# A minibinder on the helical face of a decarboxylase-like domain

The surface this binder covers is mostly helix: a long stretch of aromatic and aliphatic side chains, a neighbouring hydrophobic patch, and a loop at one end. It belongs to a carboxymuconolactone decarboxylase-like domain-containing protein from Flavobacteriaceae. All structures and binding effects here come from computation, not laboratory measurement.

Target sequence: MKTTTGHVNTSVEIRQLELVRLRIGYINECPFAINLHYNELKSLGETDYKLLLVSVWREAPHFSEKEIALFTLTDYIISYENDMRPENVFALLKPHFNKEQITTLTQVVKQIDLWTRSIKHLKLITTCKNKVTKNVVI

Starting binder, 67 residues with three helices: LKKSQKEALKEAIAEIKKLEAENPEFSIEFSEFIEILKEGEEKGDLELIKKAAKKFLSKFSGNGSSQ

This is the structural model for those sequences.
């Protein structure tokens, strides 16, 4: 890759963002978020097998070092416990992401965590589908 | 809206306002979402609420990376 750091290396790929978003959906147990991001990843070419295993990524042997770093950062930021040492988390990220990308990922994780926690409160509303899809055609 | 759905929506708005207060950098987005939730409640429009949820869960926010 013969690019400057300002255009290619400062952004996170959409597939990687969707993986983080799916992981957050699993952590927060938000069915709407899980369904949304799972389907987005399928449309990007990911397999059902891989996407099911995001829920238990620590036990799954098929994630790349870069994906493991993404999930590690995600779980670290969202964890209500601080059992993980931050230097170990950043050591996993440094080979794959520069400082600006890590800042962006951190912001995305915090933002999506807030949105999935908000939307989780709406599950009685978002899972109710009796009349709206049928009677509102007009 | 059903009574249980109105109560859930009011509870969600209260929780979202707490999250907004703790995260003032997202205050504009939270205010927008709350407005849509209130509109959906008033109109009994669940599709409006679902579209808003999808929008914010899919938002590609790069506040620190691009201008």
């Amino acid at each position: 890759m013969k690019t400057t750091t300002g255009h290619v290396n400062t952004s996170v790929e959409i597939r990687q963002l969707e993986l983080v978003r799916l992981r957050i959906g699993y952590i927060n147990e938000c069915p709407f978020a899980i369904n949304l991001h799972y389907n987005e990843l399928k449309s990007l070419g990911e397999t059902d097998y891989k996407l099911l295993l995001v829920s238990v990524w620590r036990e799954a042997p098929h994630f790349s070092e870069k994906e493991i770093a993404l999930f590690t950062l995600t779980d670290y930021i969202i964890s209500y416990e601080n059992d993980m040492r931050p230097e170990n988390v950043f050591a996993l990220l440094k080979p794959h992401f520069n400082k600006e990308q890590i800042t962006t990922l951190t912001q995305v994780v915090k933002q999506i965590d807030l949105w999935t926690r908000s939307i989780k409160h709406l599950k009685l509303i978002t899972t109710c589908k009796n009349k709206v899809t049928k009677n509102v055609v007009i | 809206l059903k009574k249980s759905q109105k109560e859930a929506l009011k509870e969600a708005i209260a929780e979202i306002k707490k999250l907004e207060a703790e995260n003032p950098e997202f205050s504009i987005e939270f205010s927008e979402f709350i407005e849509i939730l209130k509109e959906g409640e008033e109109k009994g429009d669940l599709e409006l609420i679902k579209k808003a949820a999808k929008k914010f869960l899919s938002k590609f926010s790069g506040n620190g990376s691009s201008q």

Each design edits the incumbent, the best binder so far, and is compared with it.

## The two ends of helix 3

The first design changes Glu47 to Phe and Phe60 to Ile, which is predicted to destabilize the complex greatly. Binder position 47 has no steady contact either way. Position 60 leaves target Leu17 to pack on Trp115 and make a backbone hydrogen bond to Gln111. The binder shifts, its Glu29 and Phe30 losing target Trp115, but neither edit can be blamed separately.

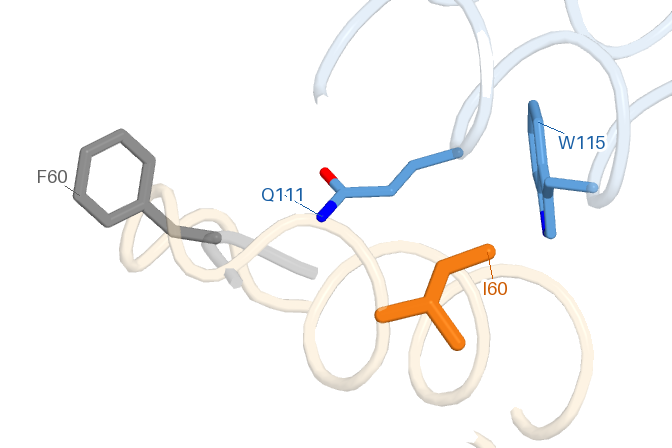
Phe60 to Ile near target Gln111 and Trp115, old binder overlaid on the new pose, with the old side chain gray, the new orange and target residues blue. Here and below, any dashes link polar atoms that lie close in one sampled model; only those that persist from model to model count as bonds in the text.

Asp45 to Asn with Glu47 to Asp is roughly binding-neutral in the prediction. Neither binder position engages the target steadily before or after, which may be why these mild polar swaps matter little. The starting binder remains the incumbent.

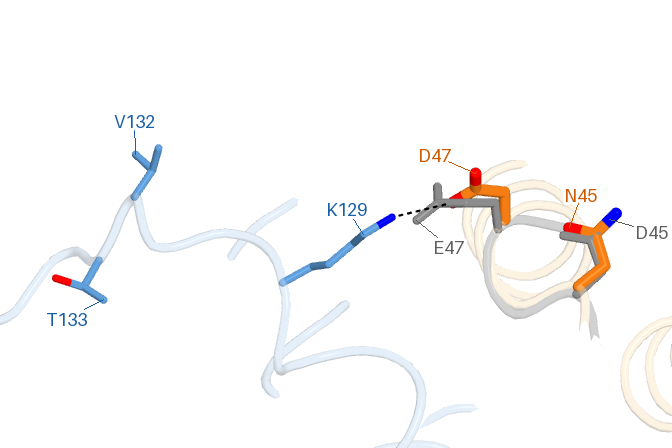
Asp45 to Asn and Glu47 to Asp, with target Lys129, Val132 and Thr133.

## Along the target's long helix

For Ile16 to Pro with Leu19 to Trp, the computed effect on binding is strongly unfavorable. The original residues pack on target Ser118 and Leu114 respectively, whereas the variant has no reliable placement. Proline could break helix 1, and tryptophan could crowd the interface.

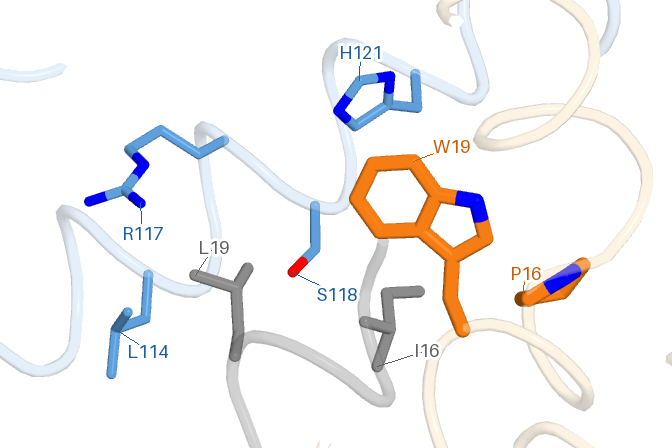
Ile16 to Pro and Leu19 to Trp, overlaid on the earlier pose, with target Leu114, Arg117, Ser118 and His121.

If you change Glu29 to Ile and Phe56 to Leu, predicted binding goes down sharply. Both originals pack on target Trp115. Leu56 still does, but Ile29 does not, and binder Phe30 and Phe33 also lose it as the pose moves. The pair seems to loosen the enclosure around that large ring.

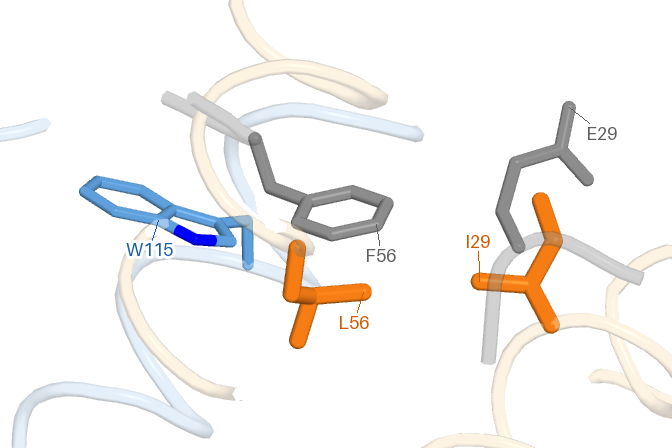
Glu29 to Ile and Phe56 to Leu, with target Trp115.

Should the binder carry Leu9 to His, its affinity is expected to fall steeply. Leu9 rests on target Ile125, and with histidine no dependable pose emerges. A polar ring is probably a poor substitute in this greasy contact.

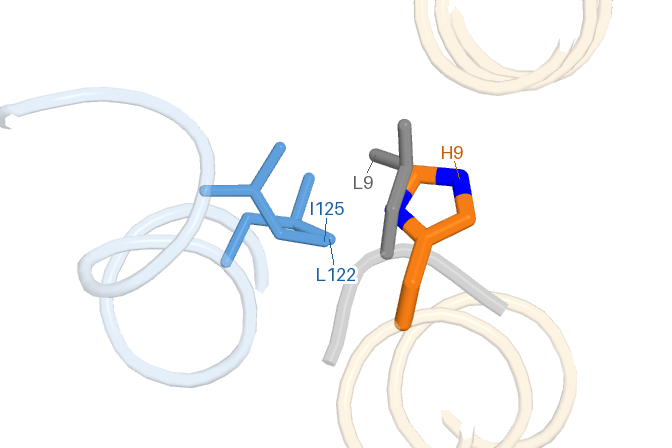
Leu9 to His, with target Leu122 and Ile125.

## The tail and the opposite rim

Phe60 to Leu stabilizes the modelled complex, and this design becomes the incumbent. Position 60 trades target Leu17 for Trp115. In the shifted pose, binder Leu46 reaches target Leu124, Lys50 reaches Ile125, and the Ala53 backbone hydrogen-bonds to Trp115.

Leucine may settle against the tryptophan more easily than a rigid phenyl ring. Yet the Ile60 design also reached Trp115, and both lose the same contacts from binder Gln5, Glu29 and Phe30, so contacts alone do not explain their different fates.

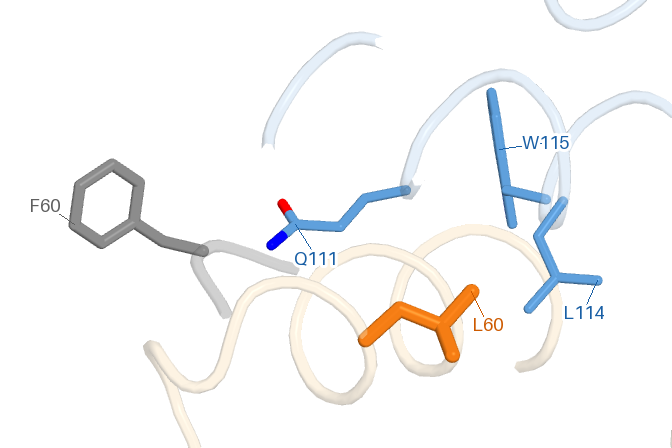
Phe60 to Leu, old binder overlaid on the new pose, with target Gln111, Leu114 and Trp115.

Leu46 to Gln is a predicted loss for binding. Leucine packs on target Leu124, which glutamine only grazes, and binder Ile49 and Lys50 slide from target Ile125 to Leu124. An amide likely offers this nonpolar rim less than leucine does.

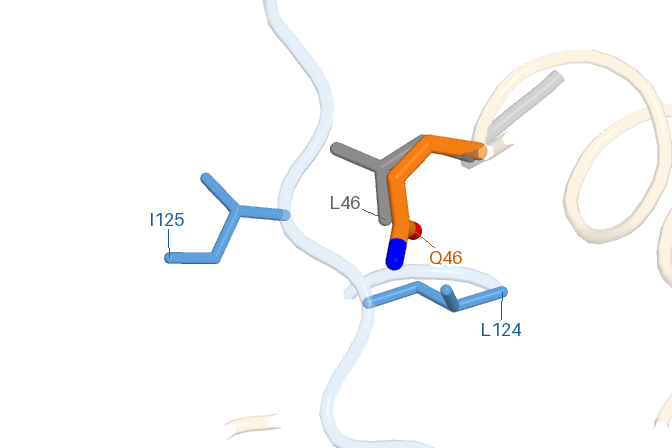
Leu46 to Gln, with target Leu124 and Ile125.

With Ser61 to Tyr, the modelled effect is very unfavorable for binding. Serine just brushes target Gln111, while tyrosine packs on Leu36, His37, Ile112 and Trp115. However, binder Lys50 and Lys54 lose target Phe32, and the Ala53 hydrogen bond disappears. The bulky ring apparently wins its place by displacing helix 3.

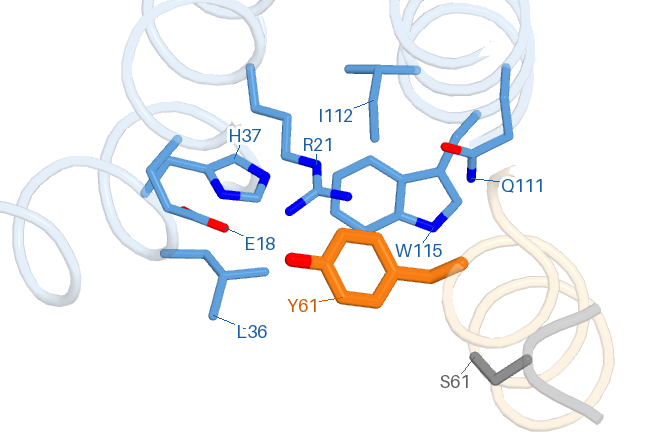
Ser61 to Tyr, old binder overlaid on the new pose, with target residues including Leu36, His37, Ile112 and Trp115.

## The middle of the interface

Change Glu22 to Arg and Leu57 to Val, and computed binding drops a long way. Binder Glu22 skims target Arg117, and Leu57 packs on Ile112 and Trp115. The variant cannot be placed with confidence. Charge repulsion could contribute, as could valine's shorter reach and weaker taste for helices.

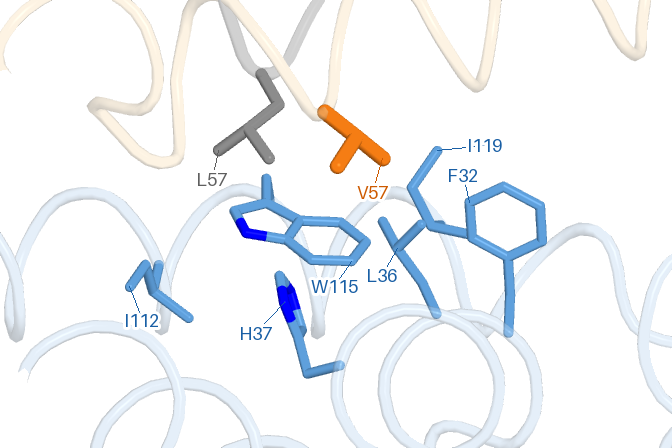
Leu57 to Val, with target Phe32, Leu36, His37, Ile112, Trp115 and Ile119.

With Leu19 to Asn, affinity is expected to fall heavily. Leucine lies across target Leu114, Arg117 and Ser118, and asparagine leaves the pose uncertain. Together with the earlier tryptophan design, this suggests a site suited to a medium-sized hydrophobe.

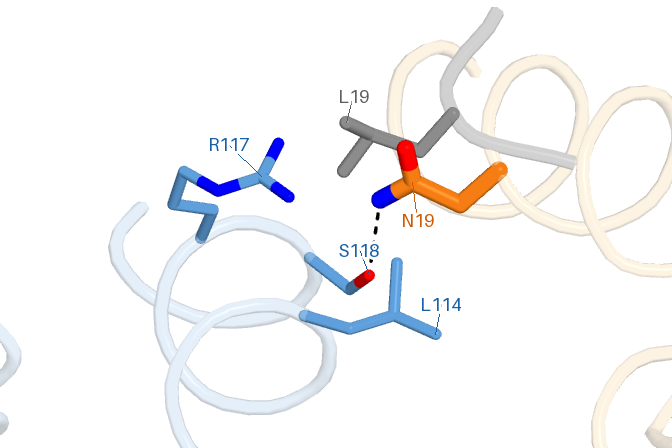
Leu19 to Asn, with target Leu114, Arg117 and Ser118.

## Helix 3, from target Phe32 to Trp115

Lys50 to His with Ser66 to Asn is predicted to stabilize the complex, and both edits carry forward in the new incumbent. Position 50 keeps target Phe32 and exchanges Ile125 for Leu124; position 66 has no lasting contact either way. The binder resettles, bringing its Ile16 onto target His121 and Leu122 and its Gln5 onto Ile138, while Leu46 loses Leu124. Histidine's flat ring plausibly suits Phe32, though the edits are not tested apart.

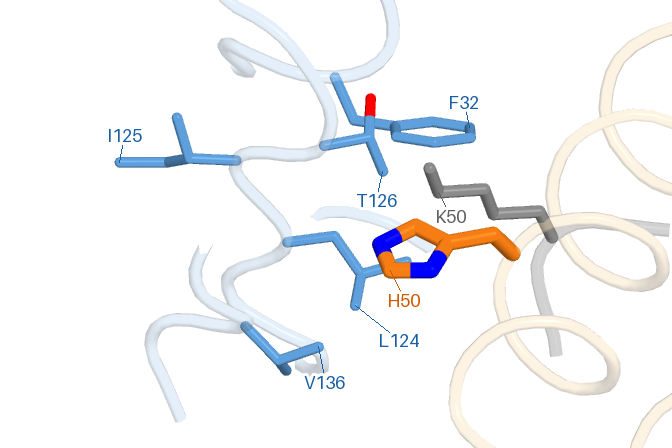
Lys50 to His, with target Phe32, Leu124, Ile125, Thr126 and Val136.

Phe56 to Pro with Leu60 to Phe is a large computed loss for binding. Position 56 keeps target Trp115 but gives up Ile119. Leu60, only lightly engaged in this incumbent, becomes a phenylalanine that packs on target Gln111 and hydrogen-bonds to Arg21 through the backbone. Proline may distort helix 3, and the other edit reverses an earlier gain.

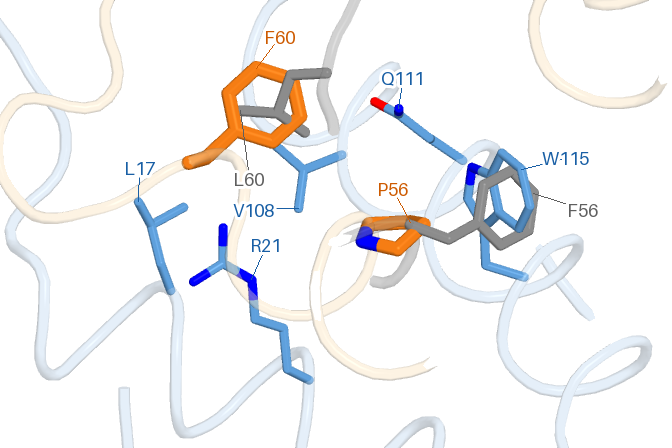
Phe56 to Pro and Leu60 to Phe, old binder overlaid on the new pose, with target Leu17, Arg21, Val108, Gln111 and Trp115.

For His50 to Ile with Ser58 to Thr, the predicted effect is unfavorable. Position 50 holds target Phe32 but swaps Leu124 for Lys129. Position 58 exchanges its backbone hydrogen bond to target Arg21 for packing on Leu36. The pose moves, and binder Ile16 loses target His121 and Leu122, which may explain the cost.

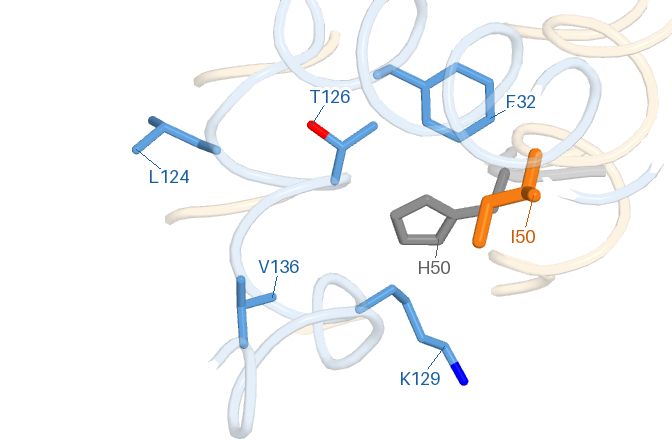
His50 to Ile, with target Phe32, Leu124, Thr126, Lys129 and Val136.

## The aromatic cluster and its edges

If you change Phe30 to Ile, modelled binding goes far down. Phe30 covers target Leu114 and Trp115, and no trustworthy pose survives its replacement. Isoleucine is hydrophobic too, so the ring's size and shape probably matter.

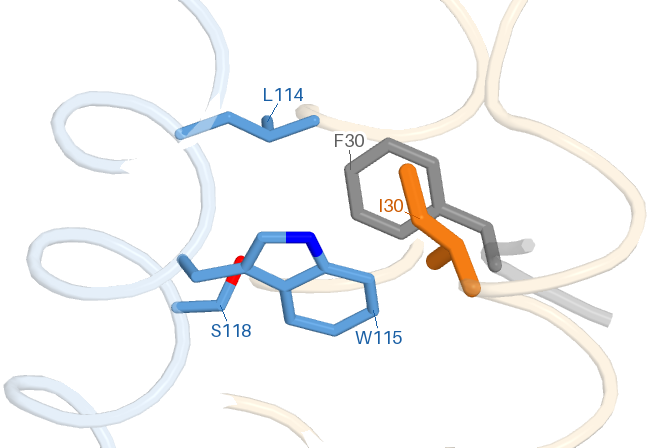
Phe30 to Ile, with target Leu114, Trp115 and Ser118.

Should the binder carry Ser4 to Glu and Phe26 to Tyr, its predicted affinity holds about steady. Position 4 stays clear of the target, and tyrosine keeps phenylalanine's contacts with target Gln111, Leu114 and Trp115. There seems to be room for a hydroxyl, but the incumbent stays.

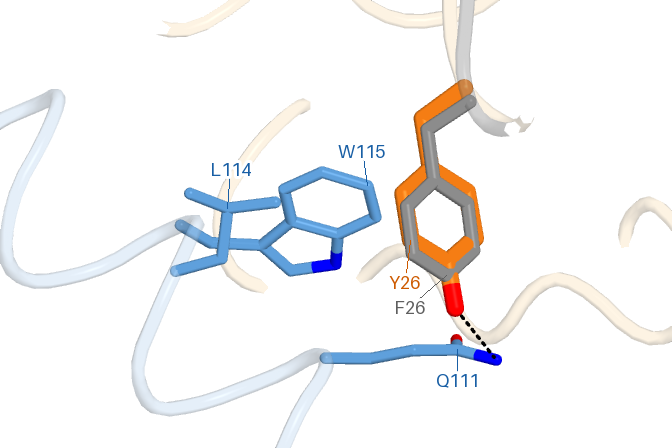
Phe26 to Tyr, with target Gln111, Leu114 and Trp115.

Ser58 to Thr alone leaves the computed complex about as stable as before, and is not kept. The hydrogen bond to target Arg21 persists, as suits a bond made through the backbone. This points toward Ile50, or the combination, as the source of the earlier pair's loss.

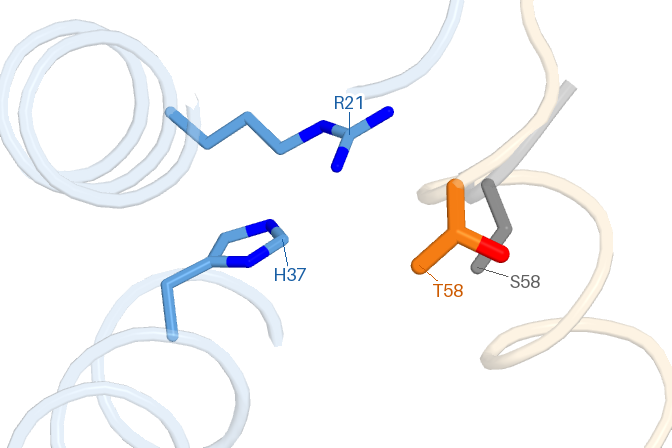
Ser58 to Thr, with target Arg21 and His37.

Phe26 to Tyr with His50 to Ile is close to binding-neutral in the prediction, so the incumbent stands. Tyr26 again preserves its contacts, while position 50 keeps target Phe32 and trades Leu124 for Asn135. This time the pose holds, and binder Ile16 retains its partners.

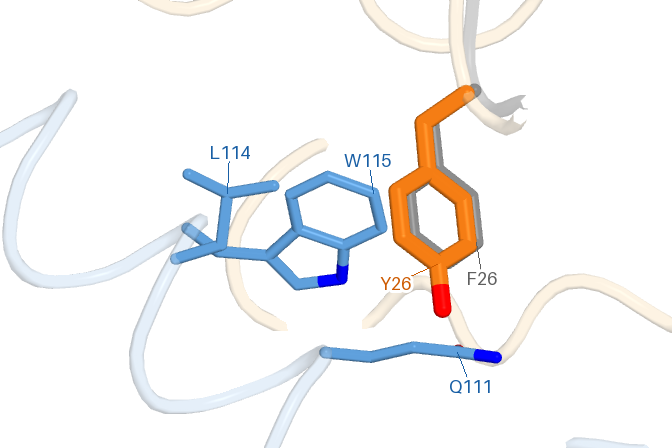
Phe26 to Tyr, with target Gln111, Leu114 and Trp115.

For Asn23 to Glu with Phe33 to Ile, the expected effect on binding is severely unfavorable. The originals pack on target Leu114 and Ile119 respectively, and the variant finds no convincing pose. A charge beside leucine or a gap left by the ring could be responsible.

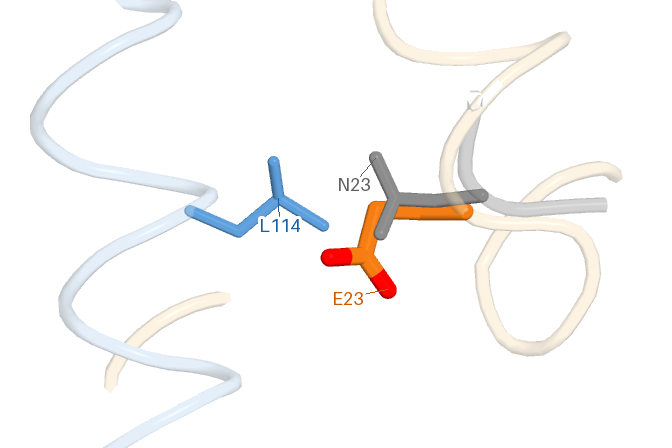
Asn23 to Glu, overlaid on the earlier pose, with target Leu114.

Change His50 to Ile by itself, and predicted binding goes down. Isoleucine keeps target Phe32 but takes Ile125 in place of Leu124, and binder Ile16 again slips off target His121 and Leu122. Isoleucine thus seems costly when the pose shifts; the contacts do not explain why it holds alongside Tyr26.

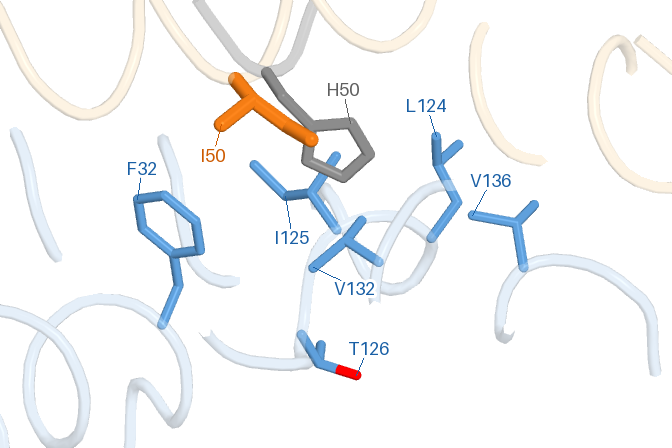
His50 to Ile, with target Phe32, Leu124, Ile125, Thr126, Val132 and Val136.

## The whole interface

The best design carries Phe60 to Leu, Lys50 to His and Ser66 to Asn. It has a confidently modelled interface and is predicted to bind far better than the start.

Final sequence: LKKSQKEALKEAIAEIKKLEAENPEFSIEFSEFIEILKEGEEKGDLELIHKAAKKFLSKLSGNGSNQ

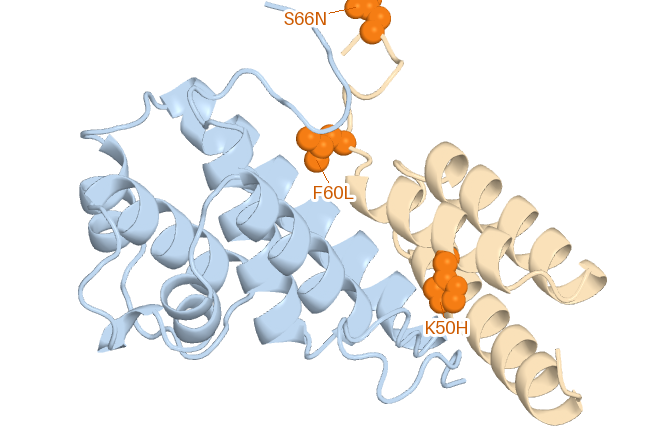
The final complex, target pale blue and binder pale orange, with side chains that differ from the start as orange spheres.

The predictions favor a hydrophobic wrap around target Leu114, Trp115 and Ile119, built from binder Phe26, Phe30, Phe33, Phe56 and Leu57, with the last also reaching target Phe32 and Leu36. The case for a ring is clearest at position 30, and position 26 accepts tyrosine. Helix 1 adds aliphatic packing through Ile16 and Leu19. Leucine is preferred at binder positions 9, 46 and 60, and histidine at 50, against target Phe32 and Leu124.

The models tolerate polar swaps at binder positions 4, 45 and 47, and either serine or threonine at 58. They disfavor polar replacements for the leucines at 9, 19 and 46, designs with proline in a contacting helix, and a bulky ring at 61, whose new contacts come at the expense of those along helix 3.